Designing an antibody Fv against a bacterial helix-turn-helix transcriptional regulator

Target, a bacterial helix-turn-helix transcriptional regulator: MAIFQKLASGPIAVNELARQLPVSRPAVSQHLRVLKDAGLVTDMKEGTRRLYQLDPEGVARLRAHFDQMWTKALTAFKDAAEKPTTGEKHGQPSRTRTKRL

Starting Fv, with heavy chain (HC) and light chain (LC) each numbered sequentially: VH: QVQLQESGPGLVKPSETLSLTCTVSGGTSKGSTDSWIRQPPGKGLEWIGYINSYGRPHYNPSLKSRVTISVDTAKNQFSLNLNSVTAADTAVYYCARESYVYSPFSNRPWRKMVWGQGTPVTVSS VL: DIVMTQSPLSLPVTPGEPASMSCRSSQSLLDEMDDDDLDWYLQKPGQSPQLLIYLASNLYSGVSDRFSGSGSGTNFTLKISRVEAEDVGVYYCMQDGGENYTFGPGTKVDIK

None of these binders has been made or tested; all structures and binding effects are computed predictions.

Variant 1. Threonine in place of HC Ser53, asparagine in place of HC Tyr102 and glutamate in place of LC Asp35 leave predicted binding about unchanged. HC Thr53 packs against target Met44, and the longer LC Glu35 pairs with target Lys36 as well as Arg33. Lost hydrogen bonds to target Asp55 and Gln53 may offset these gains. The starting design remains the parent sequence.

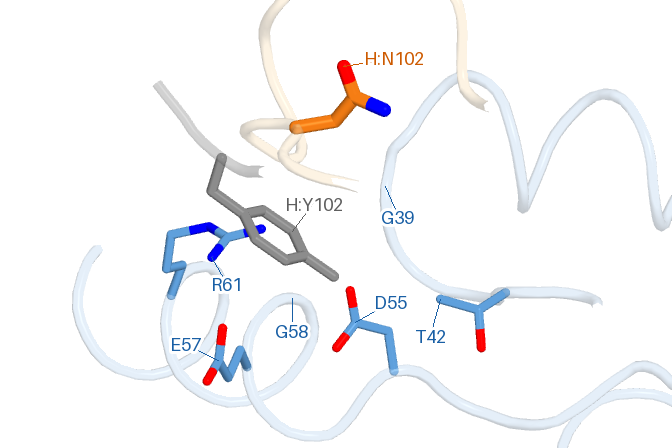
Asparagine (orange) in place of HC Tyr102 (gray), with target Asp55 and Arg61 (blue). These views use one predicted model apiece and draw its polar contacts as dashes; some don't hold up in repeat predictions, and the text doesn't count them.

Variant 2. Valine in place of HC Thr33, serine in place of LC Asp34 and aspartate in place of LC Tyr101 are expected to hurt. No reliable pose emerges, but the likely costs are the salt bridge from LC Asp34 to target Arg25 and the aromatic ring against target Lys45.

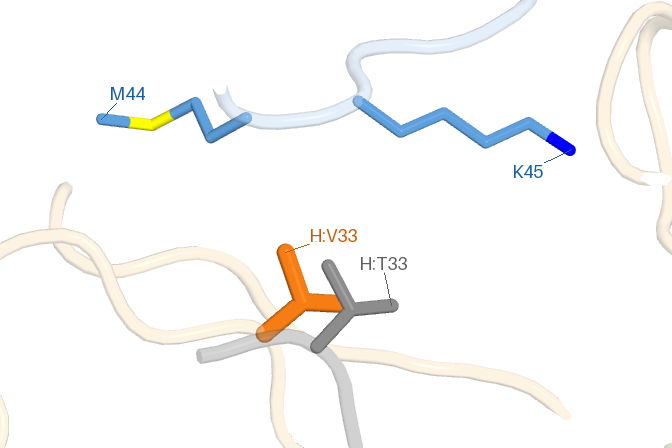
Valine in place of HC Thr33, with target Met44 and Lys45.

Variant 3. Aspartate in place of HC Tyr50, arginine in place of HC Tyr102 and aspartate in place of LC Glu99 are predicted to weaken binding greatly. In the parent sequence, HC Tyr50 lies against target Lys45, and HC Tyr102 against target Asp55 and Arg61. The new geometry is uncertain, though removing both rings plausibly costs packing.

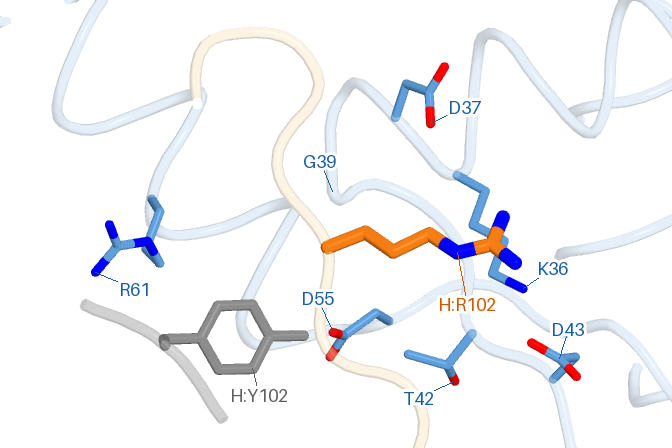
Arginine in place of HC Tyr102, overlaid on the parent pose, with target Asp55 and Arg61.

Variant 4. Lysine in place of HC Tyr100, arginine in place of HC Asn107, tyrosine in place of LC Glu32 and leucine in place of LC Gly98 are strongly disfavored by the calculation. The Fv cannot be placed confidently. HC Tyr100 normally rests on target Lys36 and Thr42, so a lysine here may meet repulsion.

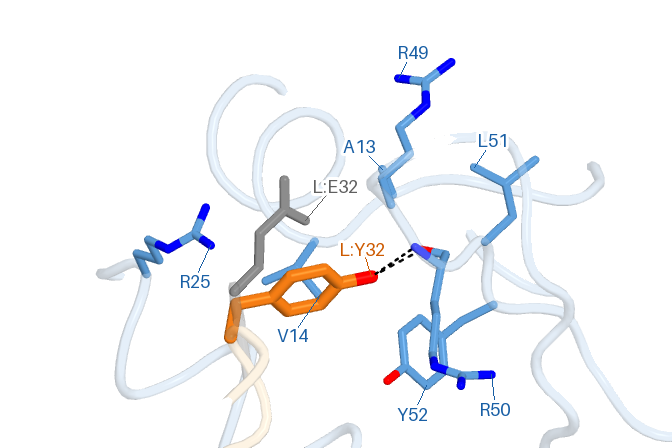
Tyrosine in place of LC Glu32, with target Val14, Arg25 and Arg49.

Variant 5. Phenylalanine in place of HC Tyr50, arginine in place of HC Tyr100, valine in place of LC Glu32 and lysine in place of LC Glu99 are predicted to destabilize the complex. The pose is unresolved, but phenylalanine lacks the hydroxyl for bonding to the target Gly47 backbone, and valine cannot reproduce glutamate's hydrogen bond to target Asn15.

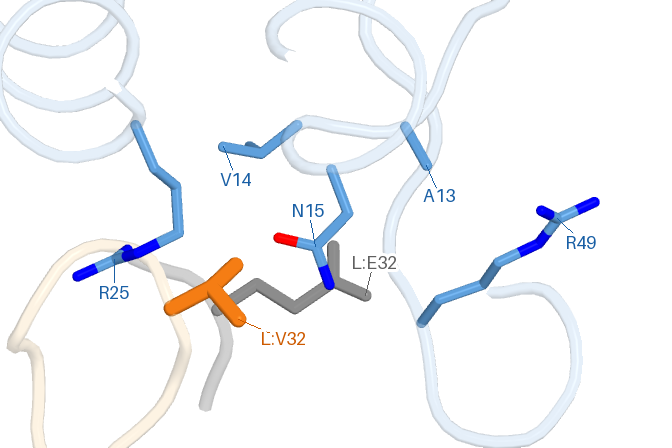
Valine in place of LC Glu32, with target Val14, Asn15 and Arg25.

Variant 6. Methionine in place of HC Asn52, leucine in place of HC Ser53, asparagine in place of HC His58 and serine in place of LC Gly98 are expected to hurt badly. HC Asn52 and His58 both hydrogen-bond to target Glu46. Disturbing that pair may explain the result, although no dependable structure confirms it.

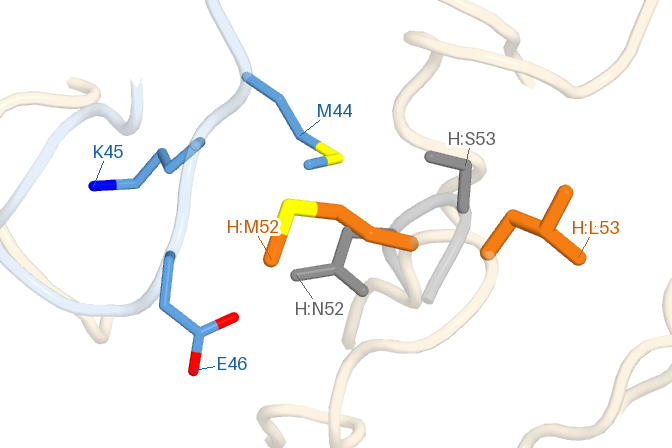
Methionine and leucine in place of HC Asn52 and Ser53, overlaid on the parent pose, with target Met44 and Glu46.

Variant 7. Arginine in place of HC Lys30, proline in place of HC Ser53 and tryptophan in place of HC Pro109 are predicted to strengthen binding. Where HC Pro109 meets only target Gly39, tryptophan also covers target Asp37, Ala38 and Arg61, with a backbone hydrogen bond to Asp37. HC Arg30 newly reaches target Pro56 and Glu57, while HC Pro53 only grazes target Met44. The added surface probably outweighs the lost packing of HC Tyr102 against target Arg61. All three edits enter the parent sequence.

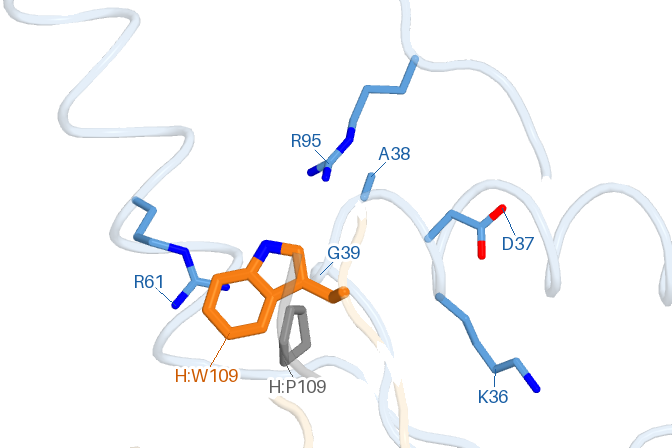
Tryptophan in place of HC Pro109, with target Asp37, Ala38, Gly39 and Arg61.

Variant 8. With phenylalanine in place of HC His58, lysine in place of HC Tyr100 and leucine in place of LC Met33, binding is predicted to weaken sharply. The new contacts are unclear. The HC edits may sacrifice hydrogen bonds to target Glu46 and Asp43, while the LC edit reshapes a hydrophobic side chain touching target Val14, Leu32 and Tyr52.

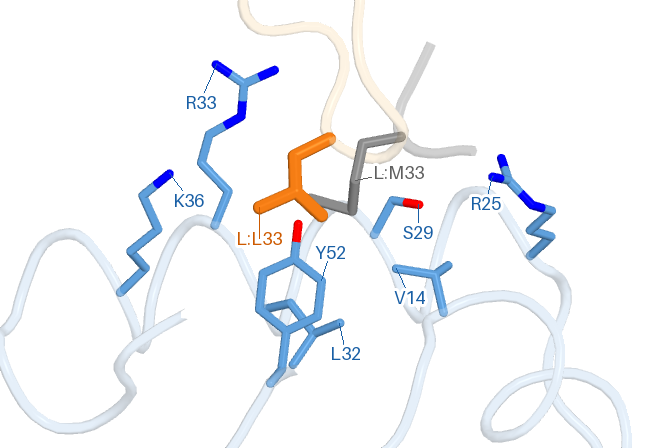
Leucine in place of LC Met33, with target Val14, Leu32 and Tyr52.

Variant 9. Serine in place of HC Arg56, valine in place of HC Tyr100, glutamine in place of LC Asn58 and tyrosine in place of LC Asn100 are heavily disfavored by the calculation. Of the replaced residues, only HC Tyr100 makes substantial contact, with target Thr42 and Asp43. Valine may be too short and nonpolar there, but the pose is uncertain.

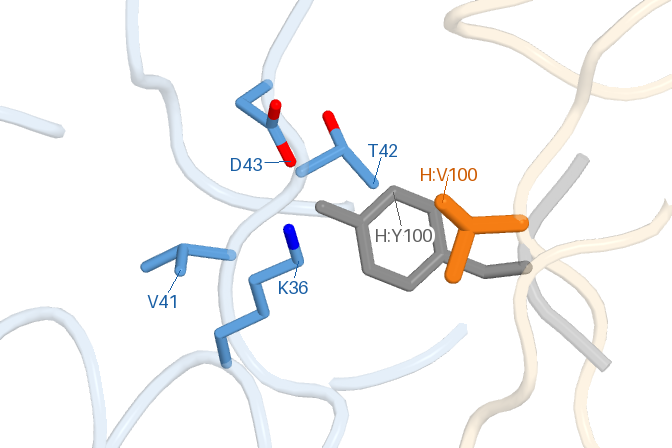
Valine in place of HC Tyr100, with target Thr42 and Asp43.

Variant 10. Glycine in place of HC Asn107, glutamate in place of HC Arg111 and phenylalanine in place of LC Gly97 are predicted to destabilize the complex severely. Although near target Lys36 and Arg50, HC Arg111 forms a salt bridge with target Asp43, which glutamate would repel. Without a trustworthy pose, this explanation is tentative.

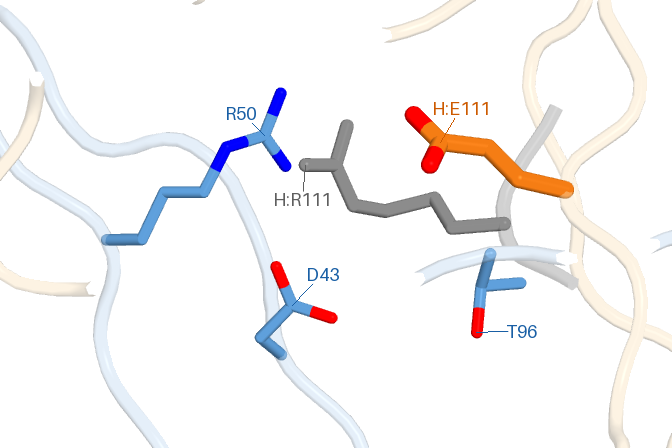
Glutamate in place of HC Arg111, with target Asp43 and Arg50.

Variant 11. Alanine in place of HC Gly31, aspartate in place of HC Asn52, glycine in place of HC Asn107 and phenylalanine in place of LC Glu99 are expected to hurt greatly. No clear arrangement emerges. HC Asn52 hydrogen-bonds to target Glu46 and the Lys45 backbone, so exchanging its amide for a negative charge is plausibly costly.

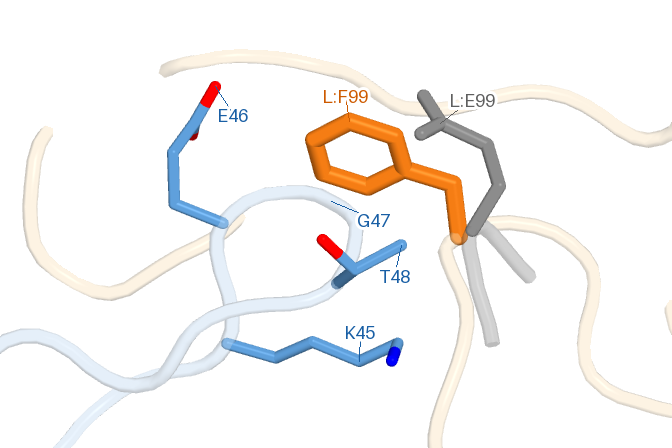
Phenylalanine in place of LC Glu99, overlaid on the parent pose, with target Lys45, Gly47 and Thr48.

Variant 12. Arginine in place of HC Tyr54, glycine in place of HC Asn107, leucine in place of LC Met33 and histidine in place of LC Asp37 are strongly favored by the calculation. The pose shifts. HC Arg54 keeps tyrosine's packing against target Pro11 and Met44, trading a hydrogen bond to target Gln53 for a salt bridge with Glu46. LC His37 packs against and hydrogen-bonds to target Arg50, whereas aspartate has no steady partner. LC Leu33 retains target Leu32, Arg33 and Tyr52, leaves Val14 and Ser29, and gains Lys36. HC Gly107 makes little contact. The leucine and glycine also occur in disfavored variants, which suggests the other two edits matter, though neither is isolated. All four join the parent sequence.

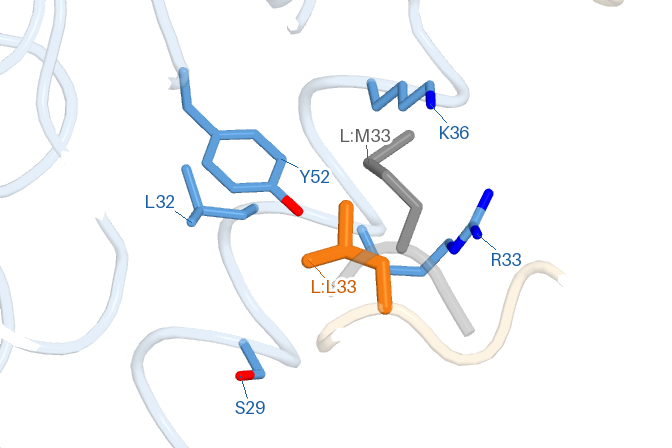
Leucine in place of LC Met33, the old binder overlaid on the new pose, with target Leu32, Lys36 and Tyr52.

Variant 13. Tryptophan in place of HC Asn52, methionine in place of HC Arg54, arginine in place of HC Gly107 and tyrosine in place of LC Asp35 are predicted to weaken binding greatly. HC Trp52 packs against target Met44 and Leu51, but HC Met54 makes no steady contact. LC Tyr35 offers hydrogen bonds and packing. These gains apparently cannot repay the lost salt bridges to target Glu46, Arg33 and Lys36.

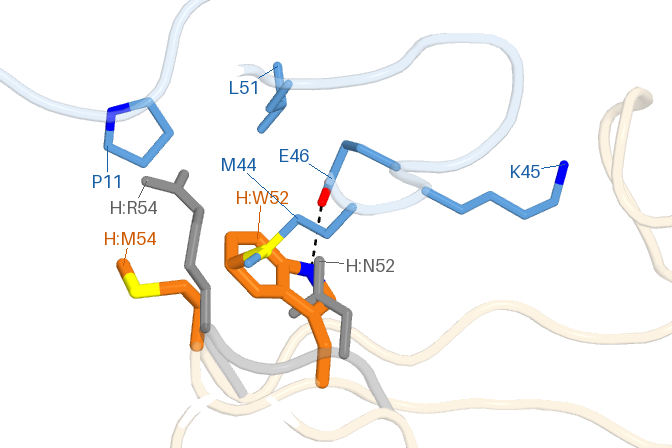
Tryptophan and methionine in place of HC Asn52 and Arg54, with target Met44, Glu46 and Leu51.

Variant 14. Phenylalanine in place of HC Pro53, tyrosine in place of LC Asp96, aspartate in place of LC Gly97 and asparagine in place of LC Glu99 are expected to hurt severely. The parent sequence uses the LC Asp96 backbone to bond with target Lys45 and Arg50. Larger side chains may distort this loop, though its new position is uncertain.

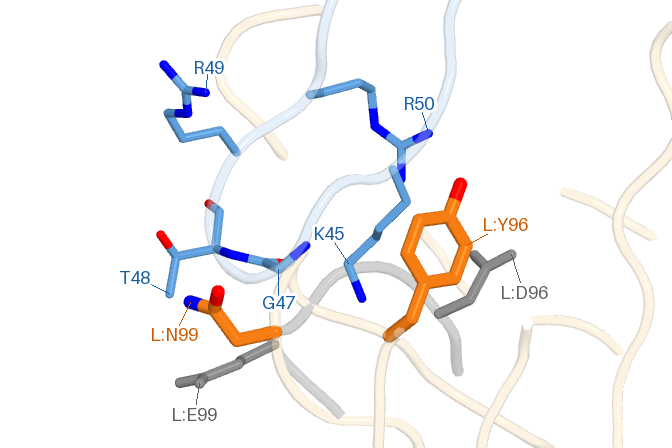
Tyrosine and asparagine in place of LC Asp96 and Glu99, overlaid on the parent pose, with target Lys45, Thr48 and Arg50.

Variant 15. With histidine in place of HC Arg54, isoleucine in place of LC Leu33, threonine in place of LC Asp35 and phenylalanine in place of LC Tyr101, the complex is predicted to be greatly destabilized. The pose is undetermined, but removing the charged partners of target Glu46, Arg33 and Lys36 is again a likely cause.

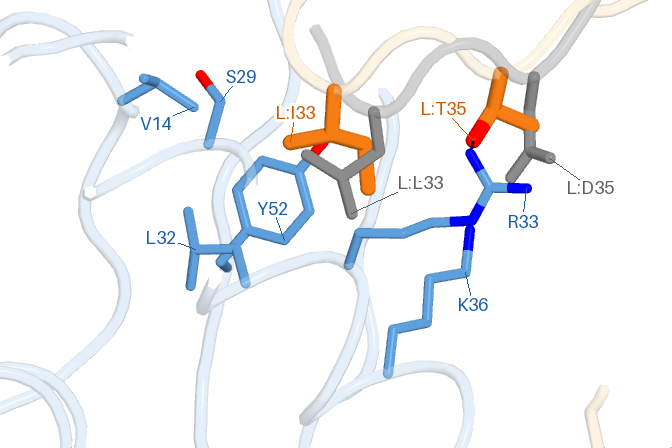
Isoleucine and threonine in place of LC Leu33 and Asp35, with target Leu32, Arg33 and Lys36.

Variant 16. Valine in place of HC Tyr50, tyrosine in place of LC Leu33, arginine in place of LC Gly97 and methionine in place of LC Tyr101 are strongly disfavored by the calculation. Lacking a firm pose, we can only infer that valine loses the hydrogen bond to target Gly47, tyrosine crowds target Leu32 and Tyr52, and arginine repels target Lys45 and Arg50.

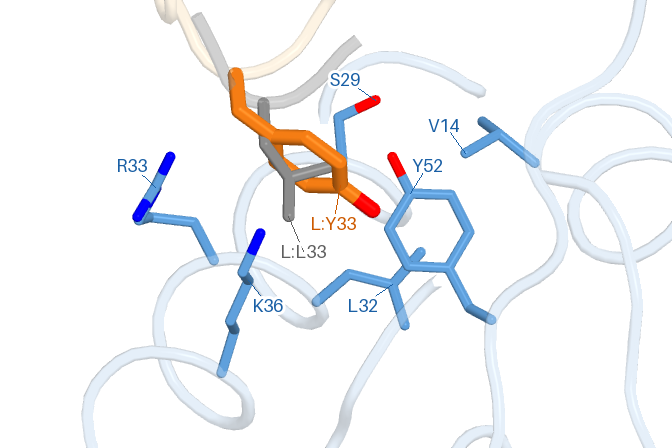
Tyrosine in place of LC Leu33, overlaid on the parent pose, with target Leu32 and Tyr52.

Variant 17. Phenylalanine in place of HC Asn52, tryptophan in place of HC Arg54, asparagine in place of LC Leu33 and glutamine in place of LC Asp34 are predicted to weaken binding sharply. New contacts cannot be assigned, but target Glu46 probably loses two polar partners, and asparagine seems ill suited to packing against target Leu32 and Tyr52.

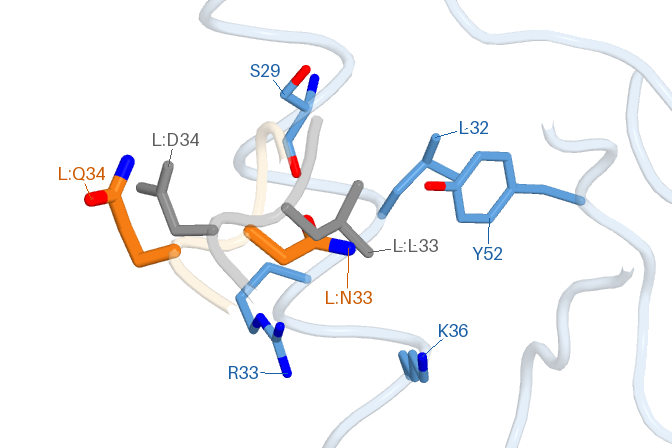
Asparagine and glutamine in place of LC Leu33 and Asp34, overlaid on the parent pose, with target Leu32, Arg33 and Tyr52.

The best design is variant 12, which includes the edits of variant 7. It is predicted to bind far better than the starting Fv, with moderate confidence in the modelled interface.

Final sequence: VH: QVQLQESGPGLVKPSETLSLTCTVSGGTSRGSTDSWIRQPPGKGLEWIGYINPRGRPHYNPSLKSRVTISVDTAKNQFSLNLNSVTAADTAVYYCARESYVYSPFSGRWWRKMVWGQGTPVTVSS VL: DIVMTQSPLSLPVTPGEPASMSCRSSQSLLDELDDDHLDWYLQKPGQSPQLLIYLASNLYSGVSDRFSGSGSGTNFTLKISRVEAEDVGVYYCMQDGGENYTFGPGTKVDIK

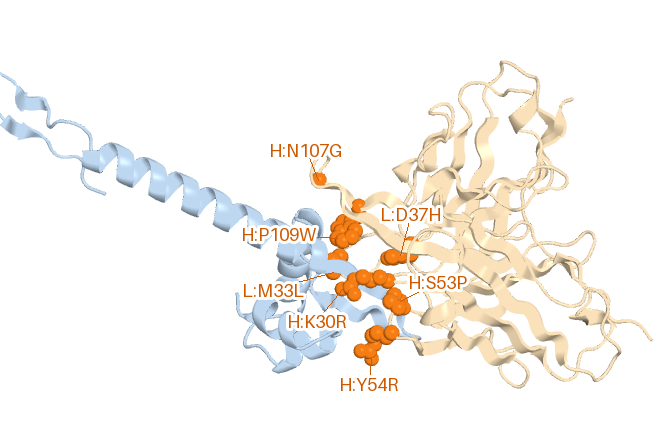
The final complex, with the target pale blue, the binder pale orange and side chains differing from the start as orange spheres.

Along the target strand carrying Met44 and Glu46, the predictions favor side chains that combine packing with hydrogen-bond donation or positive charge, as HC Asn52 and Arg54 do together. Nearby, HC Tyr50 bonds to the target Gly47 backbone, and the backbones of LC Asp96 and Gly98 hold target Lys45. Around target Gly39, they favor broad aromatics, HC Tyr102 and Trp109. The target helix suits a medium-sized hydrophobic residue at LC 33 and an acid at LC 35, facing target Arg33 and Lys36, while LC His37 engages target Arg50.

The predictions argue against stripping target Glu46 of polar partners, uncharged residues at LC 35, replacing HC Tyr50 or Tyr100, and enlarging LC Gly97 or Gly98. Because every variant combines several edits, each single-position preference remains an inference.